The target is an ABM domain-containing protein from an unclassified Paenibacillus.

Target sequence: MMEQMTDMKSQENEVLELVMFRLKADTDPKQFIAAAGILEQLLANQIPGFVRRSLLCTEDGTSWTDLISWKDMQSAVSALKQLPATVEFKNFASMIDPQDMVMRHLIPAQKWGTES

Starting nanobody, numbered sequentially along its chain: QVQLVESGGGSVQAGGSLRLSCAASGSLSDFSAVGWFRQAPGKEREGVAALLNFLGSTYYADSVKGRFTVSLDNAKNTVYLQMNSLKPEDTALYYCAAQELEGRLGLYEEDFDYWGQGTQVTVSA

Here is the predicted structure of the unmutated complex.
């Protein structure tokens, strides 16, 4: 309990980056998830301020969301400049349909519920 | 927060070329998209071309594909529109615009946050 509350406090400047998109036609979702996992290793080991990531999709698999927690806004902005030059990001991004792609940067206004 | 100033407009005969420039007061690499819109007399403003910094992708209106090229010089904080094979229907006031890190990415006018004053392009038959 106390450790979970400490983690919540340590993330007061947390920024959530939400990117919503579709995959290019005929993209194998398993290959996309594999490329996302390779990018995850880069994020976790080499990208300053990365906290956690959830790759989500609708039940029918047609709409996707990459939800990334950053330590602060500067970390999120810095990553946007750094990632496009990396092979891991290029491979991942090459499977995304850029049309109607949506990006938002959100701050937690309030949180409810039980940590798990 | 950025100020955008277009230049390079003018008059040209059909088949000719022009290069538009848009100088920014700050770093354009901090924006998710930079691009060009145009408004012909009596018509609604329409998207022409945009460069999506985040993905390195470009968007072009169907009417300009293969003729126009958008590019960004980060060192000069300047976005360009190279316009080749110009047609009379390309006559319009051309606006430079930049989109912050929010919204739909692409040629969506309502999602662009900063706008220049425009530069006139006139293409004679």
């Amino acid at each position: 309990m106390m450790e979970q509350m400490t983690d919540m406090k340590s993330q007061e400047n947390e920024v959530l980056e939400l990117v919503m998109f579709r995959l290019k036609a005929d993209t194998d979702p398993k290959q996309f998830i594999a490329a996302a996992g390779i990018l995850e290793q880069l994020l976790a080991n080499q990208i300053p301020g990365f906290v956690r990531r959830s790759l989500l999709c609708t039940e029918d698999g047609t709409s996707w969301t990459d939800l990334i927690s950053w330590k602060d806004m500067q970390s999120a902005v810095s990553a946007l400049k750094q990632l496009p030059a990396t092979v891991e990001f290029k491979n991942f991004a090459s499977m995304i349909d850029p049309q109607d792609m949506v990006m938002r940067h959100l701050i937690p206004a309030q949180k409810w519920g039980t940590e798990s | 927060q950025v100020q955008l100033v277009e230049s390079g407009g003018g008059s040209v005969q059909a088949g000719g070329s022009l290069r538009l420039s848009c100088a920014a007061s700050g770093s354009l690499s901090d924006f998710s998209a930079v691009g060009w819109f145009r408004q012909a007399p009596g018509k609604e403003r329409e998207g022409v071309a945009a460069l999506l910094n985040f993905l390195g992708s470009t968007y072009y209106a169907d009417s300009v594909k293969g003729r126009f090229t958008v590019s960004l010089d980060n060192a000069k904080n300047t976005v360009y529109l190279q316009m080749n094979s110009l047609k009379p229907e390309d006559t319009a006031l051309y606006y430079c615009a930049a989109q912050e890190l929010e919204g739909r990415l692409g040629l969506y006018e309502e999602d662009f946050d900063y706008w220049g004053q425009g530069t006139q392009v006139t293409v004679s038959a």

All structures and outcomes here are computed predictions, and no affinity has been measured.

Binder L105, in CDR3, rests against target M101 and shares a backbone hydrogen bond with it. Is the L105→A variant predicted to outperform the incumbent, the best design so far?

Result: No, it underperforms, so the starting design stays. No reliable pose emerges. Alanine is probably too small to replace leucine's hydrophobic contact.

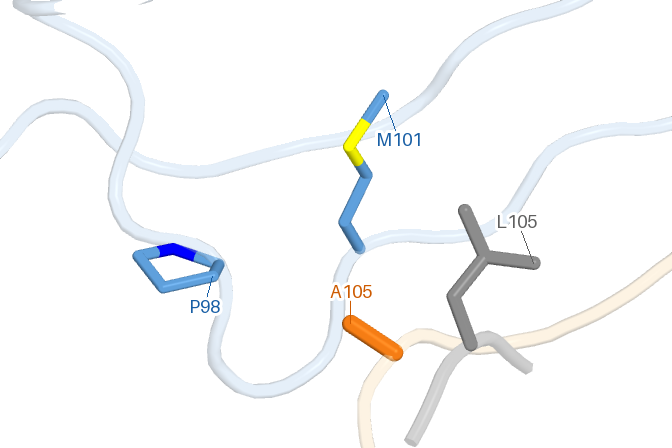
L105→A beside target P98 and M101, with the old side chain gray, the new one orange and target residues blue. Here and below, any dashes link polar atoms that lie close in one sampled model; some don't hold up in repeat predictions, and the text doesn't count them.

Binder V34, in CDR1, has no consistent contact with the target. How does V34→I change predicted binding?

Result: It boosts binding, and this variant becomes the incumbent. Isoleucine makes no consistent contact either, so the interface does not explain the gain. Its extra carbon may improve packing within the nanobody.

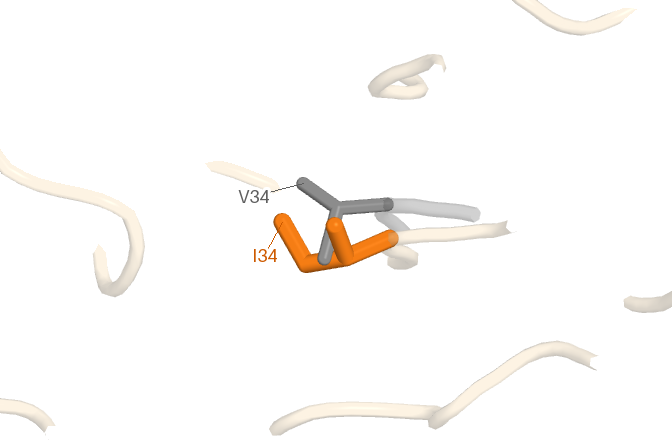
V34→I, with no target residue near enough to draw.

Binder E102, in CDR3, lies against target R104, forms a salt bridge with it and hydrogen-bonds to the backbone of target H105. After E102→V, is predicted binding more or less avid?

Result: Less avid, it seems. Valine only grazes target L80 and M103, and binder L101 loses its contacts with target L80 and H105. A short hydrocarbon cannot supply glutamate's charge or hydrogen bond, which likely explains the decline.

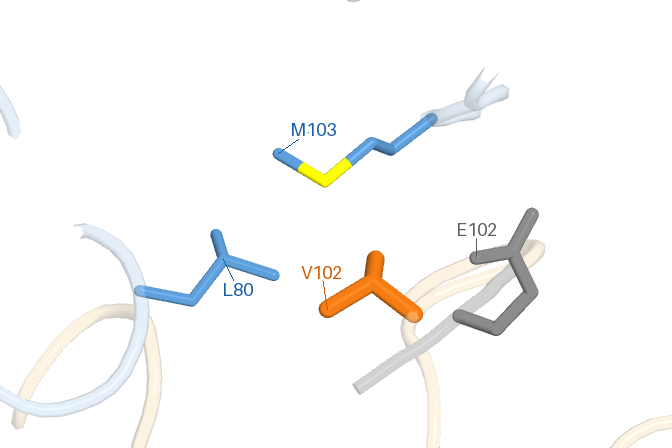
E102→V with target L80 and M103, the previous binder overlaid on the new pose.

Binder G103, in CDR3, pairs backbone to backbone with M103 on a target strand. Might G103→K make a weaker predicted binder?

Result: Yes, a weaker one. The pose shifts, and lysine merely brushes target M103. Hydrophobic contacts appear elsewhere, but the backbone pairing and the contact between binder E102 and target R104 disappear. Close pairing here may leave no room for a long side chain.

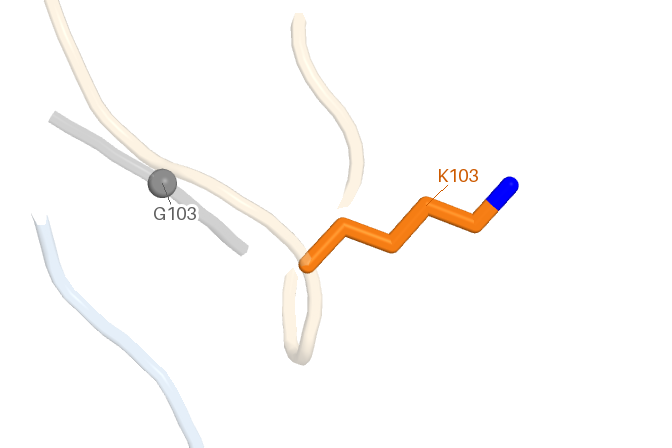
G103→K, the previous binder overlaid on the new pose, with no target residue near enough to draw.

Binder F54, in CDR2, sits against target L80, M101 and M103. Is the F54→R variant expected to bind less well than the incumbent?

Result: Yes, less well. Arginine forms a salt bridge with target E17 and touches target L80, F89 and M103, but binder Y59 and L101 lose contacts. One salt bridge apparently does not repay placing a charge in this hydrophobic patch.

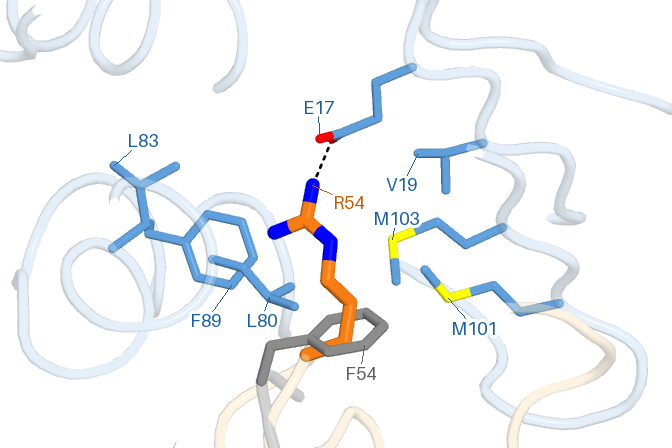
F54→R among target E17, V19, L80, L83, F89, M101 and M103.

Binder G103 holds target M103 through its backbone alone. Does the G103→M variant outperform the incumbent in predicted binding?

Result: No, it underperforms. In a shifted pose, the new methionine touches target M73 and pairs with the backbone of target H105. Binder E102 loses its hold on target R104 and H105, and binder R104 approaches the like-charged target R104. Even an uncharged side chain seems to push the loop out of register.

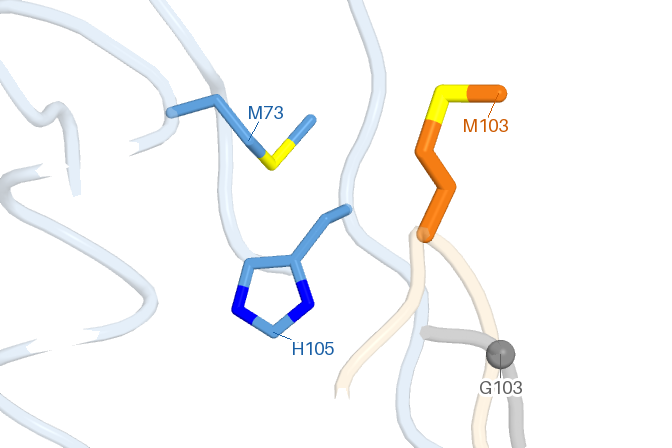
G103→M with target M73 and H105, the previous binder overlaid on the new pose.

Binder L55, in CDR2, leans on target P98 and M101. What does L55→I do to predicted binding?

Result: It leaves binding about as is, and the incumbent stays. Isoleucine keeps only the contact with target M101. Binder E102 gains contacts with target H105, while binder L101 loses its hold on target L80 and H105. These changes may roughly cancel.

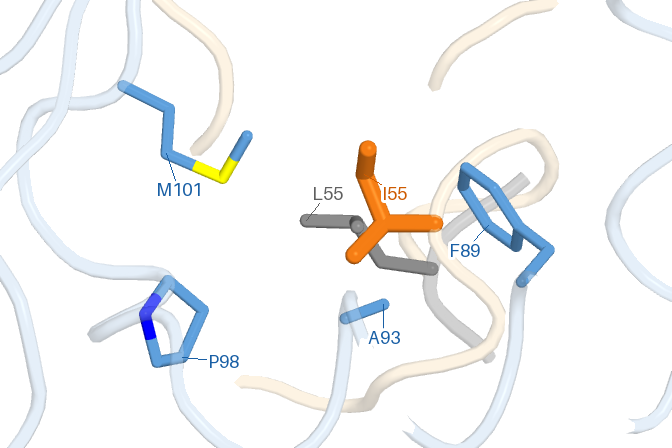
L55→I near target F89, A93, P98 and M101.

Binder D30, in CDR1, forms a salt bridge with K81 on a target helix. After D30→L, does the modelled nanobody bind more or less avidly?

Result: Less avidly, it seems. Leucine still touches target K81 but cannot pair with its charge, suggesting that the salt bridge matters more than simple contact.

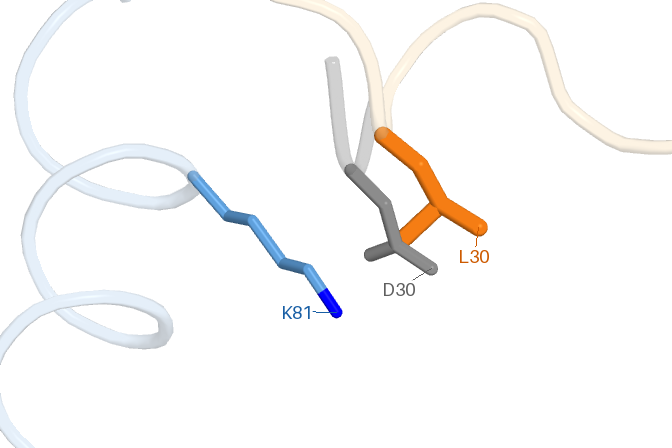
D30→L beside target K81.

Binder E102 reaches both the side chain of target R104 and the backbone of target H105. Would E102→D weaken predicted binding?

Result: Yes, it would. Aspartate finds no lasting contact, and the pose shifts. Binder G103 and L105 now pair with target H105 and M103, two residues along, and binder D30 loses its salt bridge. Aspartate keeps the charge but is one carbon shorter, so reach probably matters too.

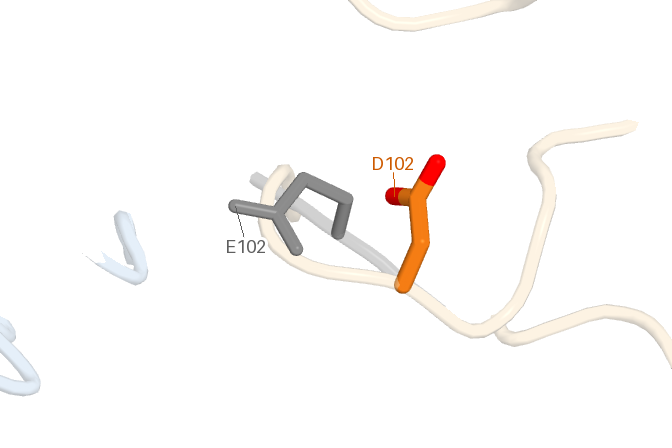
E102→D, the previous binder overlaid on the new pose, with no target residue near enough to draw.

Binder G103 lies along the target strand, hydrogen-bonded to M103. Is the G103→W variant predicted to bind less well than the incumbent?

Result: Yes, far less well. No dependable pose is found. The bulky indole presumably keeps the two backbones apart.

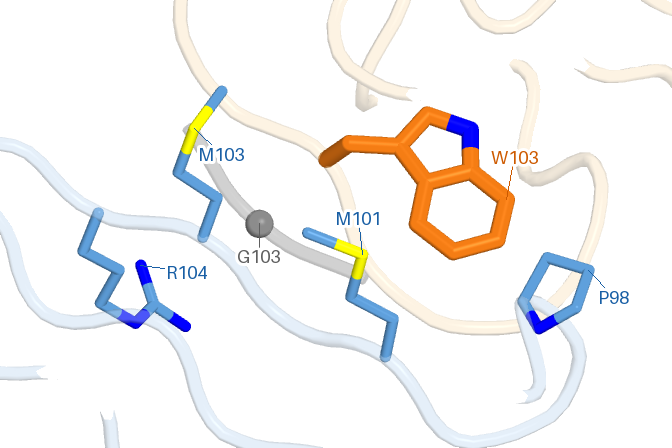
G103→W near target P98, M101, M103 and R104.

Binder L105 meets target M101 through both side chain and backbone. Is the L105→N variant expected to outperform the incumbent?

Result: No, it underperforms. Asparagine keeps both contacts and adds a backbone hydrogen bond to target D100, while binder L101 loses its bond to target H105. A polar amide is probably a poorer partner for methionine than leucine is.

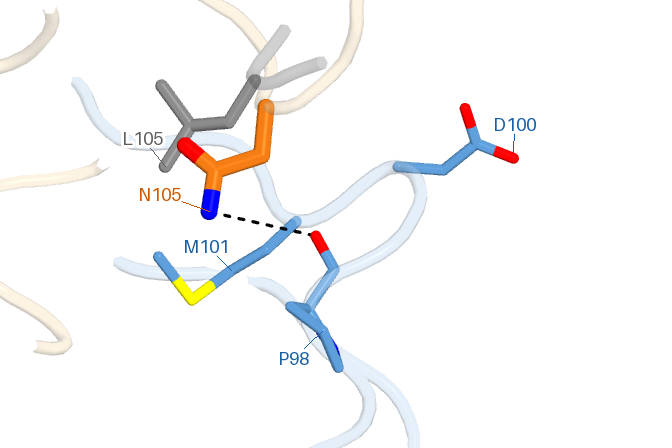
L105→N with target P98, D100 and M101.

Binder G103 has no side chain to accommodate as it bonds to target M103. How does G103→F change predicted binding?

Result: It erodes binding severely, and the model settles on no trustworthy pose. Both aromatic replacements fare worse than the flexible lysine and methionine, consistent with tight space, though glycine's backbone freedom may also matter.

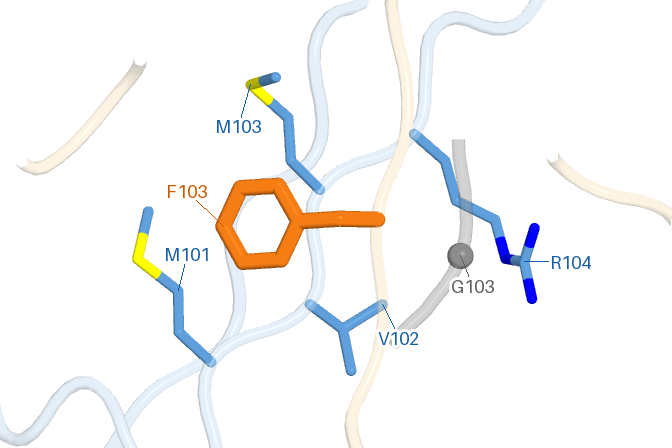
G103→F near target M101, V102, M103 and R104.

Binder Y108, in CDR3, hydrogen-bonds to D100 in a target loop. After Y108→R, is predicted binding more or less avid?

Result: More avid, it seems, and this variant becomes the incumbent, retaining V34→I. Arginine forms a salt bridge with target D100, and the complementary charge likely drives the gain. Binder L55, E102 and L105 add contacts with target A93, H105 and D100, respectively, while binder Y59 and L101 each lose one.

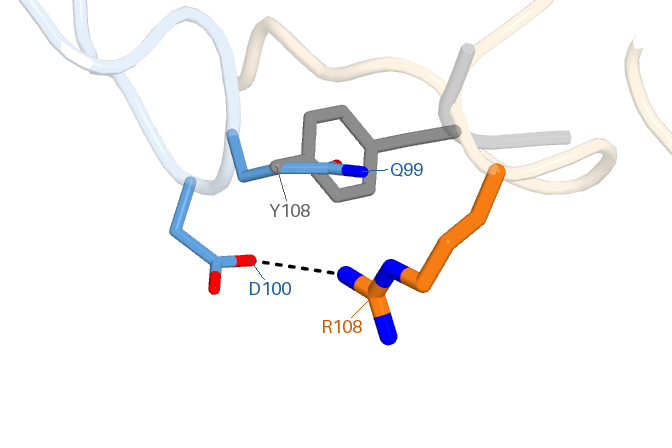
Y108→R with target Q99 and D100, the previous binder overlaid on the new pose.

In this incumbent, binder F54 touches only target M101. Might F54→L make a weaker predicted binder?

Result: Not weaker but stronger, so it becomes the incumbent. Leucine lies against target M103. Binder D111 gains a hydrogen bond to target Q99, while binder L107 stops packing against that residue. Leucine stays nonpolar, unlike arginine, and may fit the patch more easily than a ring.

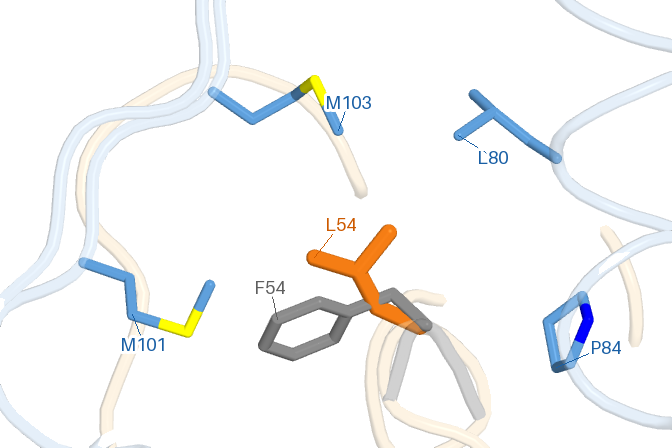
F54→L among target L80, P84, M101 and M103.

Binder L105 now bonds to the backbones of target D100 and M101 and still rests on M101. Is the L105→F variant predicted to bind less well than the incumbent?

Result: Yes, far less well. Phenylalanine keeps those contacts and adds target P98. Other contacts form too, though binder L55 leaves target A93. The contacts do not explain so large a drop, but the ring may crowd a site suited to leucine.

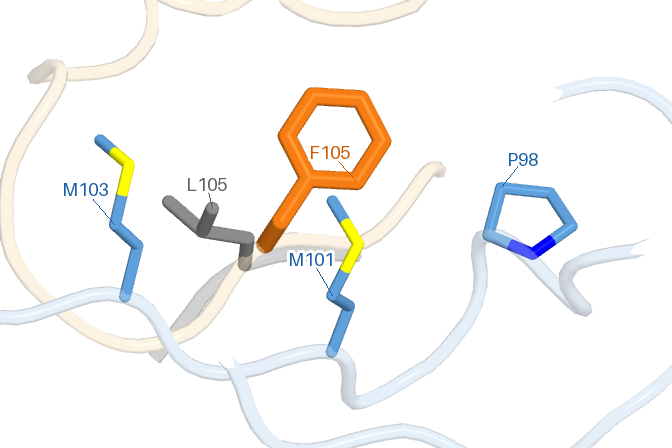
L105→F with target P98, M101 and M103.

Binder L107, in CDR3, touches target P98 and hydrogen-bonds through its backbone to target Q99. Does the L107→I variant outperform the incumbent in predicted binding?

Result: No, they perform alike, and leucine stays. Isoleucine keeps the hydrogen bond but loses the contact with target P98, suggesting that this packing contributes little.

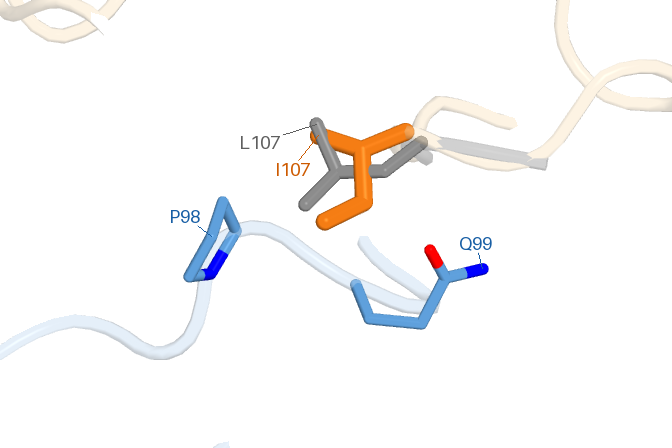
L107→I beside target P98 and Q99.

Binder L55 nestles against target A93, P98 and M101. What does L55→P do to predicted binding?

Result: It erodes binding sharply. Proline keeps all three contacts and adds target I96, and binder L54 reaches target L80, so the contacts do not account for the loss. Proline's constrained backbone and missing amide hydrogen may strain CDR2 in a way isoleucine does not.

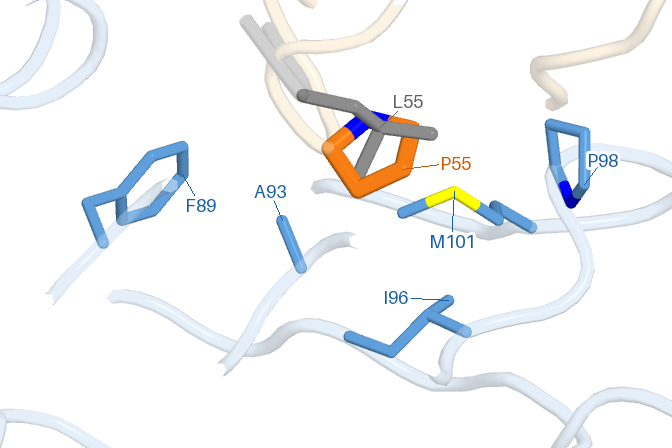
L55→P among target F89, A93, I96, P98 and M101.

The best design overall carries V34→I, Y108→R and F54→L. It is predicted to bind far better than the starting nanobody, with a confidently modelled interface.

Its sequence: QVQLVESGGGSVQAGGSLRLSCAASGSLSDFSAIGWFRQAPGKEREGVAALLNLLGSTYYADSVKGRFTVSLDNAKNTVYLQMNSLKPEDTALYYCAAQELEGRLGLREEDFDYWGQGTQVTVSA

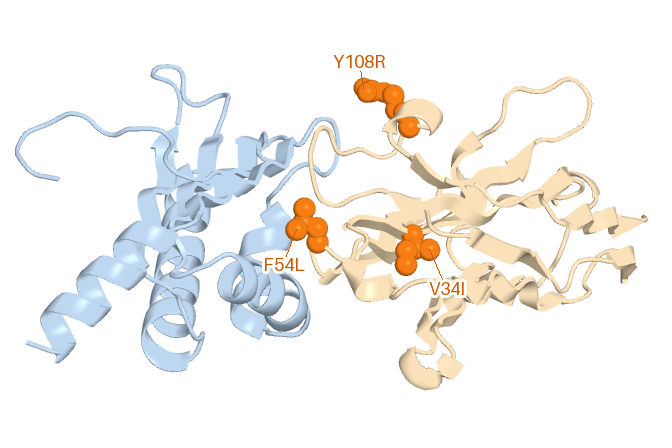
The final complex, with the target pale blue, the binder pale orange and side chains that differ from the start as orange spheres.

The predictions favor a CDR3 that pairs with the target backbone at D100, M101 and M103, using glycine at binder position 103 and leucine at 105. They favor complementary charges around it: binder R108 against target D100, binder D30 against target K81, and a full-length glutamate at binder 102 reaching target R104 and H105. Binder L107 and D111 add hydrogen bonds to target Q99.

The target's hydrophobic patch of A93, P98, M101 and M103 appears to prefer medium-sized aliphatic side chains, with leucine at binder 54 and leucine or isoleucine at 55. Isoleucine is favored over valine at binder 34, away from direct contact.

On the binder, the predictions argue against long or bulky side chains at 103, small, polar or aromatic replacements at 105, arginine at 54, proline at 55, removing the acid at 30 or 102, and shortening it at 102. Extra contacts alone do not assure better predicted binding.